Side-chain substitutions in a minibinder against a bacterial acetyltransferase

The target is L-methionine sulfoximine/L-methionine sulfone acetyltransferase from Pseudomonas paraeruginosa.

Target sequence: MSASIRDAGVADLPGILAIYNDAVGNTTAIWNETPVDLANRQAWFDARARQGYPILVASDAAGEVLGYASYGDWRPFEGFRGTVEHSVYVRDDQRGKGLGVQLLQALIERARAQGLHVMVAAIESGNAASIGLHRRLGFEISGQMPQVGQKFGRWLDLTFMQLNLDPTRSAP

Starting minibinder, 63 residues: SDDKMDSPEDLAKLQKLEDWLVAKGAITPQQLKRAAKAAKKQGMTSKKFYEFLLYVKKQFESA

A model of the two together, with the target as the first chain:
Amino acid sequence: MSASIRDAGVADLPGILAIYNDAVGNTTAIWNETPVDLANRQAWFDARARQGYPILVASDAAGEVLGYASYGDWRPFEGFRGTVEHSVYVRDDQRGKGLGVQLLQALIERARAQGLHVMVAAIESGNAASIGLHRRLGFEISGQMPQVGQKFGRWLDLTFMQLNLDPTRSAP
Amino acid sequence: SDDKMDSPEDLAKLQKLEDWLVAKGAITPQQLKRAAKAAKKQGMTSKKFYEFLLYVKKQFESA
């Protein structure tokens, strides 16, 4: 593999922005239709840092961002503090090369090291490739919510999947 | 728009900030080149890129 996985720095934000906005404009991975600006990603970067949550990038030897992944709080109440929801994105021209698996594996390891209990994935239900990738990594479907979103002039169904990061650990 | 009316003074400010960031080690020349390339592909103006570099400076000074 010519790509490496590392923590993002602020210099990666223009590359991260490009990947994010491509997903907004061209996929059902993000159910927003309006591109964001660099200030949006700066605020997001700062928020992840304040929360102590990682942002990982897959980069080539020249440092170009090929993909990124992070996690954040799943829900805002204290009782969910052991549960995060992830995002993994791969640049359009880099898909099908295993980068998504590498990013998600690295992210899972960071979540385990951080003592988190559950990682949630929220996936558009027609995305069989993403659902299959998550199953391969041990995620299981937890629920399906038909027609809760819309994009490109059609209703979208949501599939929730989750991974128990430390299945033998008792509640703290 | 102000994005199309960059003055020589504005472009000089951008260059000075880039040079400062590289000299201080806040960003490497390779990182700067990559960030600028990604910004240009997205149609980002010189003014918006300057604002991003001010953010990079702020992060560096806060470290």

Every structure and effect on binding described here is predicted by computation rather than measured.

1. R34N+A38Q+F52K ranks far lower than the starting design, which remains the template, the best design so far. In the template, binder Arg34 forms a salt bridge with target Glu64, Ala38 rests on target Pro14, and Phe52 covers target Val10, Pro14 and Leu38. The variant cannot be placed reliably on the target. A charged lysine facing that hydrophobic patch is a plausible cause, although F52K is not tested alone.

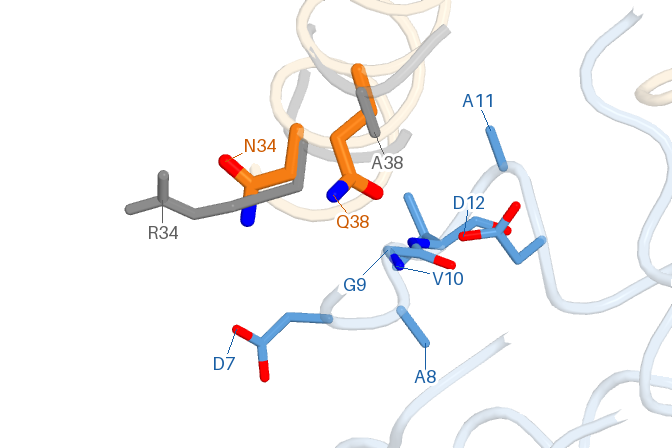
A38Q and R34N near target residues Asp7 to Asp12, with the old binder overlaid on the new pose (old side chains gray, new ones orange, target residues blue). Here and below, any dashes link polar atoms that lie close in one sampled model; the discussion ignores those that don't recur across predictions.

2. Q42F is expected to reduce affinity and is not kept. Binder Gln42, in helix 2, lies against target Leu17 and Ala18 and hydrogen-bonds to the backbone of Pro14 and Ala18. Phenylalanine cannot make these bonds and instead meets target Leu17, Asn21 and Pro35. Binder Ala38, Phe52 and Tyr55 all lose some packing, suggesting that the ring shifts the binder at a cost that new hydrogen bonds elsewhere do not repay.

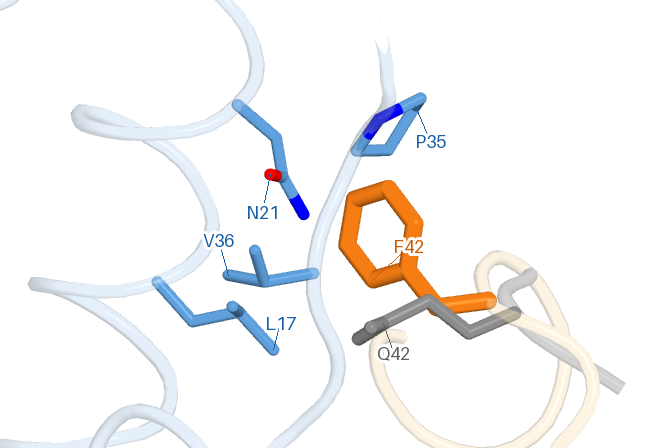
Q42F with target Leu17, Asn21, Pro35 and Val36, the old binder overlaid on the new pose.

3. V56I leaves computed binding about the same, and the template keeps valine. Either side chain at this helix 3 position touches target Val10. The extra carbon finds no new partner, while binder Ala35, Gln42 and Phe52 give up some packing without evident cost.

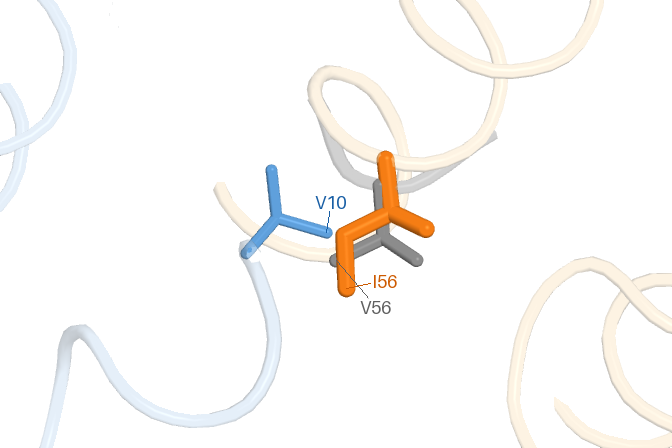
V56I beside target Val10.

4. R34N is predicted to bind more tightly and becomes the template. Like arginine, asparagine at this helix 2 position hydrogen-bonds to the backbone of target Ala62 and touches Glu64, but the salt bridge is gone. Meanwhile, binder Gln42 transfers its hydrogen bonding from the target backbone to Asn21. The contacts do not readily explain the gain, though a shorter side chain may hold this target loop with less loss of conformational freedom.

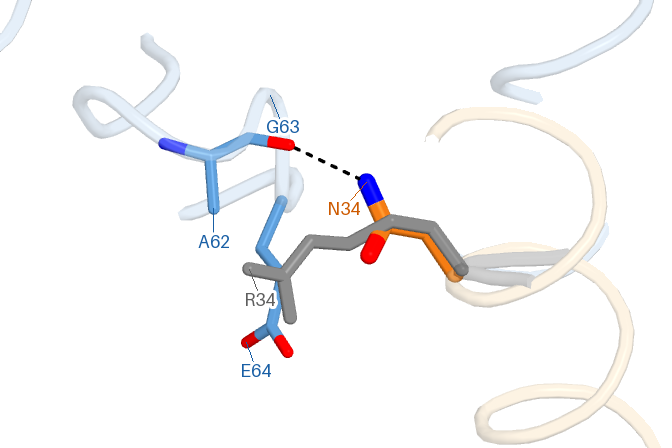
R34N beside target Ala62, Gly63 and Glu64.

5. With Q42A+M44S+Q59K, computed binding goes up, and all three substitutions are carried forward. Binder Ala42 still rests on target Leu17 and Ala18 and bonds to Asn21 through its own backbone. In the binder loop, Ser44 only grazes target Leu38, against which methionine packs. Lys59, in helix 3, retains contact with target Val10 and adds a salt bridge to Asp46, while binder Phe52 reaches target Leu13. The new charge pair may help, but the individual effects cannot be separated.

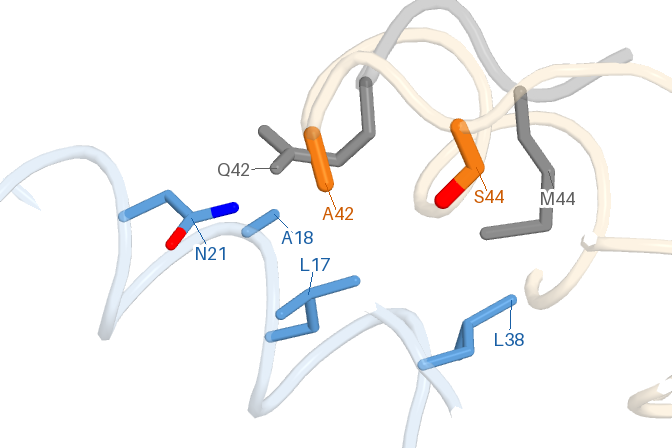
Q42A and M44S with target Leu17, Ala18, Asn21 and Leu38.

6. S46N+K48E ranks slightly higher and becomes the template. Both positions lie in binder helix 3, where neither serine nor asparagine at 46 has a lasting target contact. Lys48 forms a salt bridge with target Asp37, whereas Glu48 brings a negative charge close to it. That would ordinarily be unfavorable, so the contacts leave the small gain unexplained.

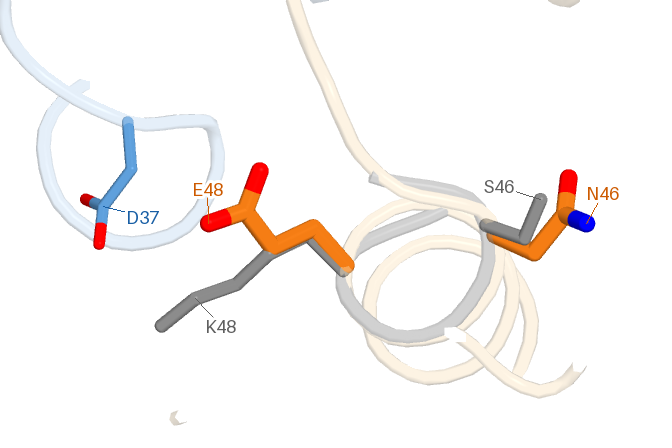
K48E and S46N with target Asp37.

7. N34T+A35N is predicted to bind more weakly and is set aside. Binder Thr34 preserves the contacts with target Ala62 and Glu64. Asn35 stays on target Pro14, as alanine does, and adds a hydrogen bond to the backbone of Ala11. However, binder Ile27 and Gln31 leave target Ala11, and binder Val56 leaves Val10. The lost packing may outweigh the added hydrogen bonding.

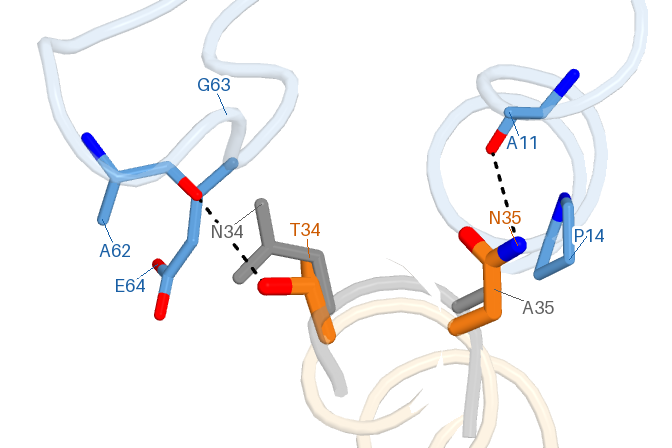
N34T and A35N with target Ala11, Pro14, Ala62, Gly63 and Glu64.

8. E48Q ranks level with the template and is not adopted. Neutral glutamine removes the like-charge pairing with target Asp37 but only brushes Asp37 and Leu38, and binder Asn34 slips off target Glu64. Any repulsion at this site therefore seems to cost little.

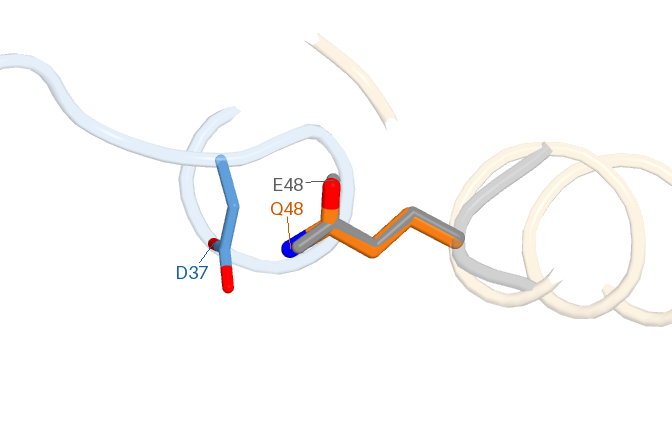
E48Q near target Asp37.

9. D2N+E48Q+E61L has little effect on predicted affinity, so the template stands. Binder positions 2, near the amino terminus, and 61, in helix 3, have no persistent target partner before or after substitution. Gln48 again exchanges a nearby like charge for marginal contact, consistent with its behavior alone.

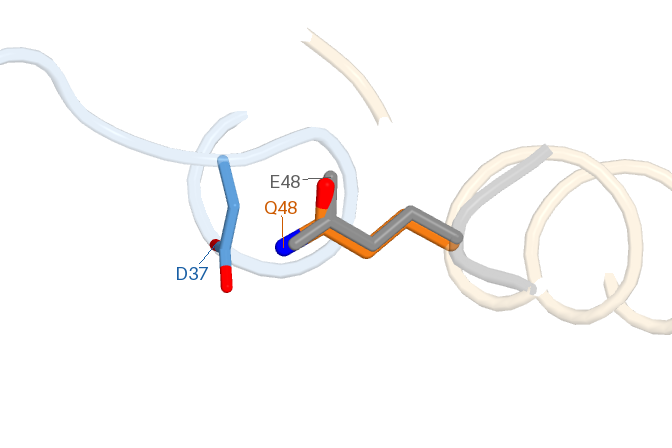
The E48Q substitution of this variant, with target Asp37.

10. For K16E+A38G, computed binding is essentially unchanged, and neither is retained. Binder position 16, in helix 1, does not engage the target with either charge. Gly38 lacks the methyl group that rests on target Pro14 and only skims Pro14, Gly15 and Ala18. Binder Lys37 gains packing against target Glu64 as Lys59 loses it against Val10. The methyl group appears dispensable in this combination.

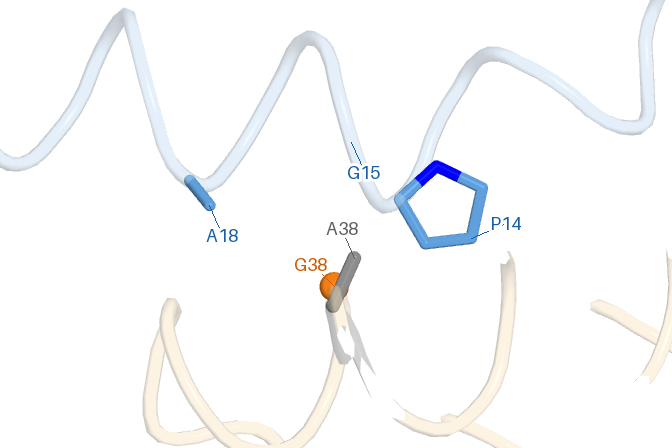
A38G opposite target Pro14, Gly15 and Ala18.

11. A42L+Y55H is expected to reduce affinity sharply and is discarded. Binder Leu42 touches target Leu17 and Ala18, just as alanine does. Tyr55, in binder helix 3, spans target Val10, Leu13, Gln42 and Asp46 and hydrogen-bonds to Asp46; the smaller histidine keeps only Val10 and Gln42. Binder Phe52 also shifts from target Val10 to Ala11. Losing the tyrosine's reach probably contributes, though the bulkier leucine may as well.

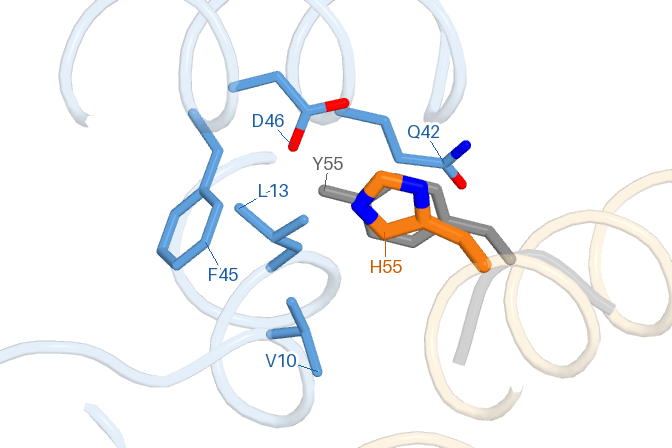
Y55H among target Val10, Leu13, Gln42, Phe45 and Asp46.

12. With N34H+Y55I, computed binding goes down steeply, leaving the template in place. Binder His34 keeps the hydrogen bond to the backbone of target Ala62 but leans on Ala62 instead of Glu64, and binder Lys37 loses its salt bridge to Glu64. Ile55, short and without a hydroxyl, retains only target Gln42 among the tyrosine's partners. Both regions are disturbed, so either substitution could contribute.

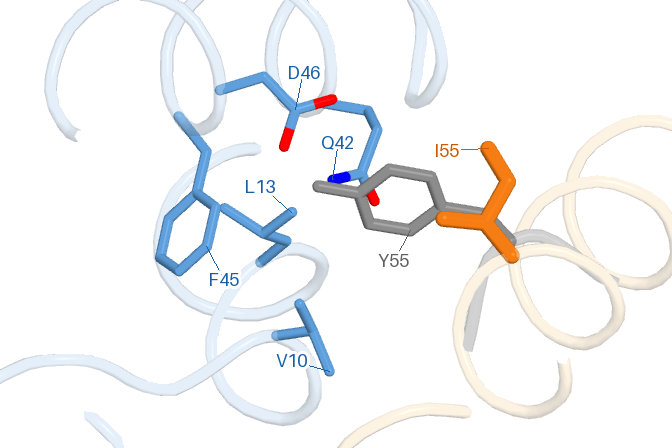
Y55I among target Val10, Leu13, Gln42, Phe45 and Asp46.

13. E48Q+E51K ranks about the same as the template and is not carried forward. Binder Gln48 again sits at the fringe of target Asp37 and Leu38, and position 51 scarcely meets target Gln42 as either glutamate or lysine. This stretch of helix 3 appears tolerant of changes in charge.

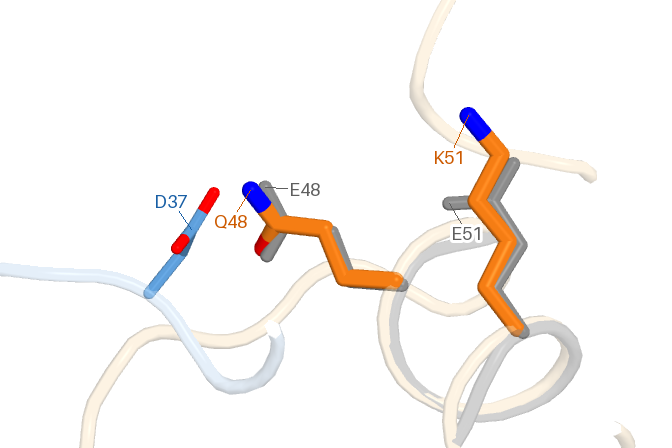
E48Q and E51K with target Asp37.

14. A38W+Y55S+K59R is predicted to bind about as tightly as the template, which is retained. Binder Ser55 trades the tyrosine's contacts for a hydrogen bond to target Gln42, while Arg59 reproduces lysine's contacts with target Val10 and Asp46. Binder Trp38 extends beyond alanine's partner, target Pro14, to Gly15, Ala18, Glu64 and Arg91. This broader packing may offset the loss of tyrosine, but no variant isolates it.

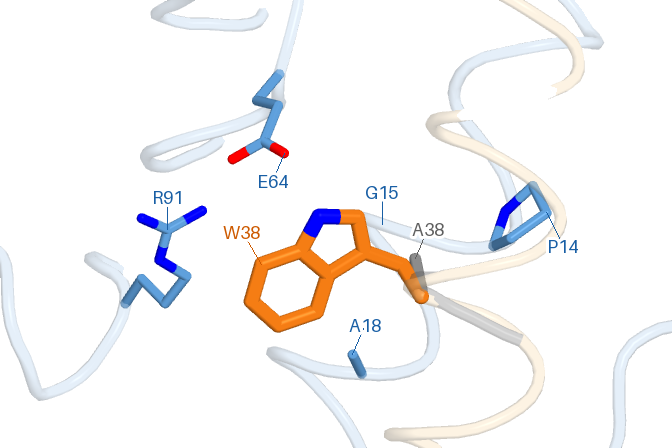
A38W with target Pro14, Gly15, Ala18, Glu64 and Arg91.

15. Q30E+N34S+A42Q ranks lower and is dropped. In binder helix 2, Glu30 largely loses glutamine's contact with target Ala62. Ser34 bonds to the backbone of target Gly63 instead of Ala62 and no longer touches Glu64. Binder Gln42 keeps target Leu17 and Ala18 and hydrogen-bonds to Asn21. A looser hold on the target loop may be responsible, although the larger residue at 42 could also matter.

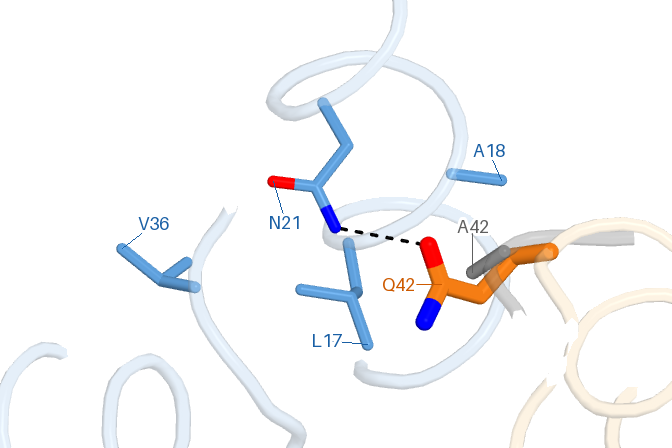
A42Q with target Leu17, Ala18, Asn21 and Val36.

16. Y55H alone is predicted to bind more weakly, so tyrosine stays. Histidine touches only target Gln42, giving up Val10, Leu13 and Asp46, including the hydrogen bond, and binder Lys59 also leaves Val10. The decline is smaller than in variant 11, which suggests that A42L adds to the penalty there.

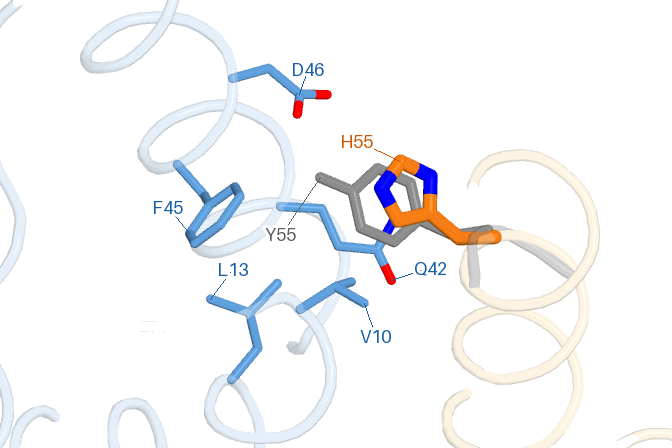
Y55H as a single substitution, with target Val10, Leu13, Gln42, Phe45 and Asp46.

17. Y55V is expected to reduce affinity slightly and is not kept. Valine likewise retains only target Gln42 and cannot hydrogen-bond to Asp46. The result again points to a preference for tyrosine, but the contacts at position 55 do not show why valine costs less than histidine.

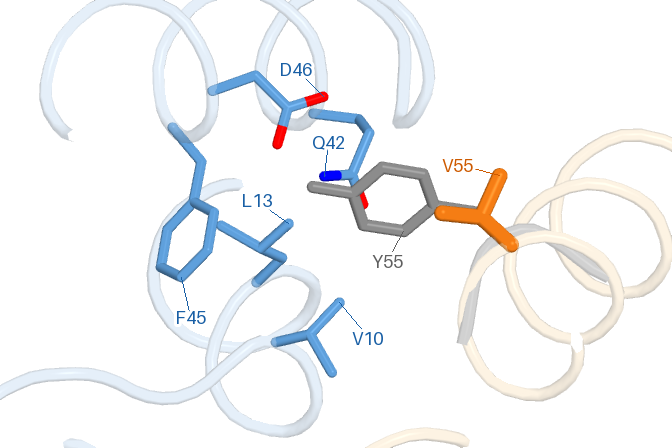
Y55V among target Val10, Leu13, Gln42, Phe45 and Asp46.

18. D3E+E51D+S62A leaves computed binding much as it is, and the template is unchanged. Binder positions 3 and 62, near the chain ends, make no sustained target contact in either form, and either acid at 51 merely grazes target Gln42. Binder Asn34 loses its packing against target Glu64 with no apparent penalty.

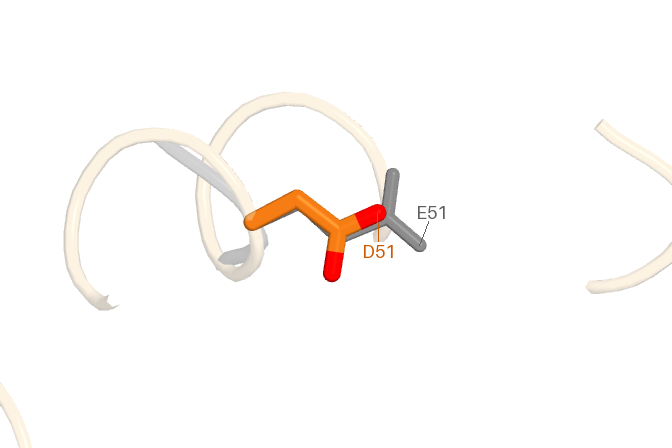
E51D, with no target residue near enough to be drawn.

The best design overall is variant 6, which carries R34N+Q42A+M44S+S46N+K48E+Q59K and ranks far higher than the starting design.

Final sequence: SDDKMDSPEDLAKLQKLEDWLVAKGAITPQQLKNAAKAAKKAGSTNKEFYEFLLYVKKKFESA

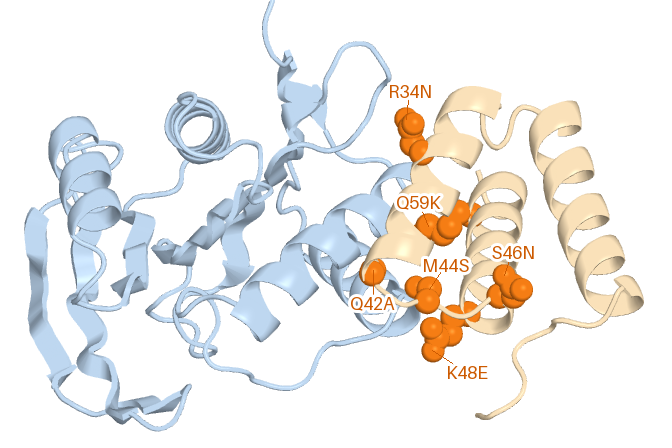
The final complex, with the target pale blue, the binder pale orange and the side chains that differ from the start as orange spheres.

The predictions favor a binder that covers the hydrophobic surface formed by target Val10, Ala11, Leu13, Pro14, Leu17, Ala18 and Leu38. Binder helix 3 supplies aromatic Phe52 and aliphatic Val56, together with Tyr55, whose ring packs broadly while its hydroxyl can reach target Asp46. A positive side chain at binder position 59 pairs with the same aspartate. Binder Ile27 and Gln31 cover target Ala11.

Along binder helix 2, the favored design has alanines at 35, 38 and 42 and asparagine at 34, hydrogen-bonded to the backbone of target Ala62, with Lys37 pairing with target Glu64. Position 38 accepts glycine or tryptophan in the combinations tried. The binder's chain ends and the charges at 48 and 51 seem to matter little, and a salt bridge alone does not guarantee a higher rank.

The predictions argue against phenylalanine at binder position 42 and against shortening Tyr55 without compensation elsewhere. On the less direct evidence of combined substitutions, they also disfavor lysine at 52, leucine at 42, asparagine at 35, and threonine, histidine or serine in place of Asn34.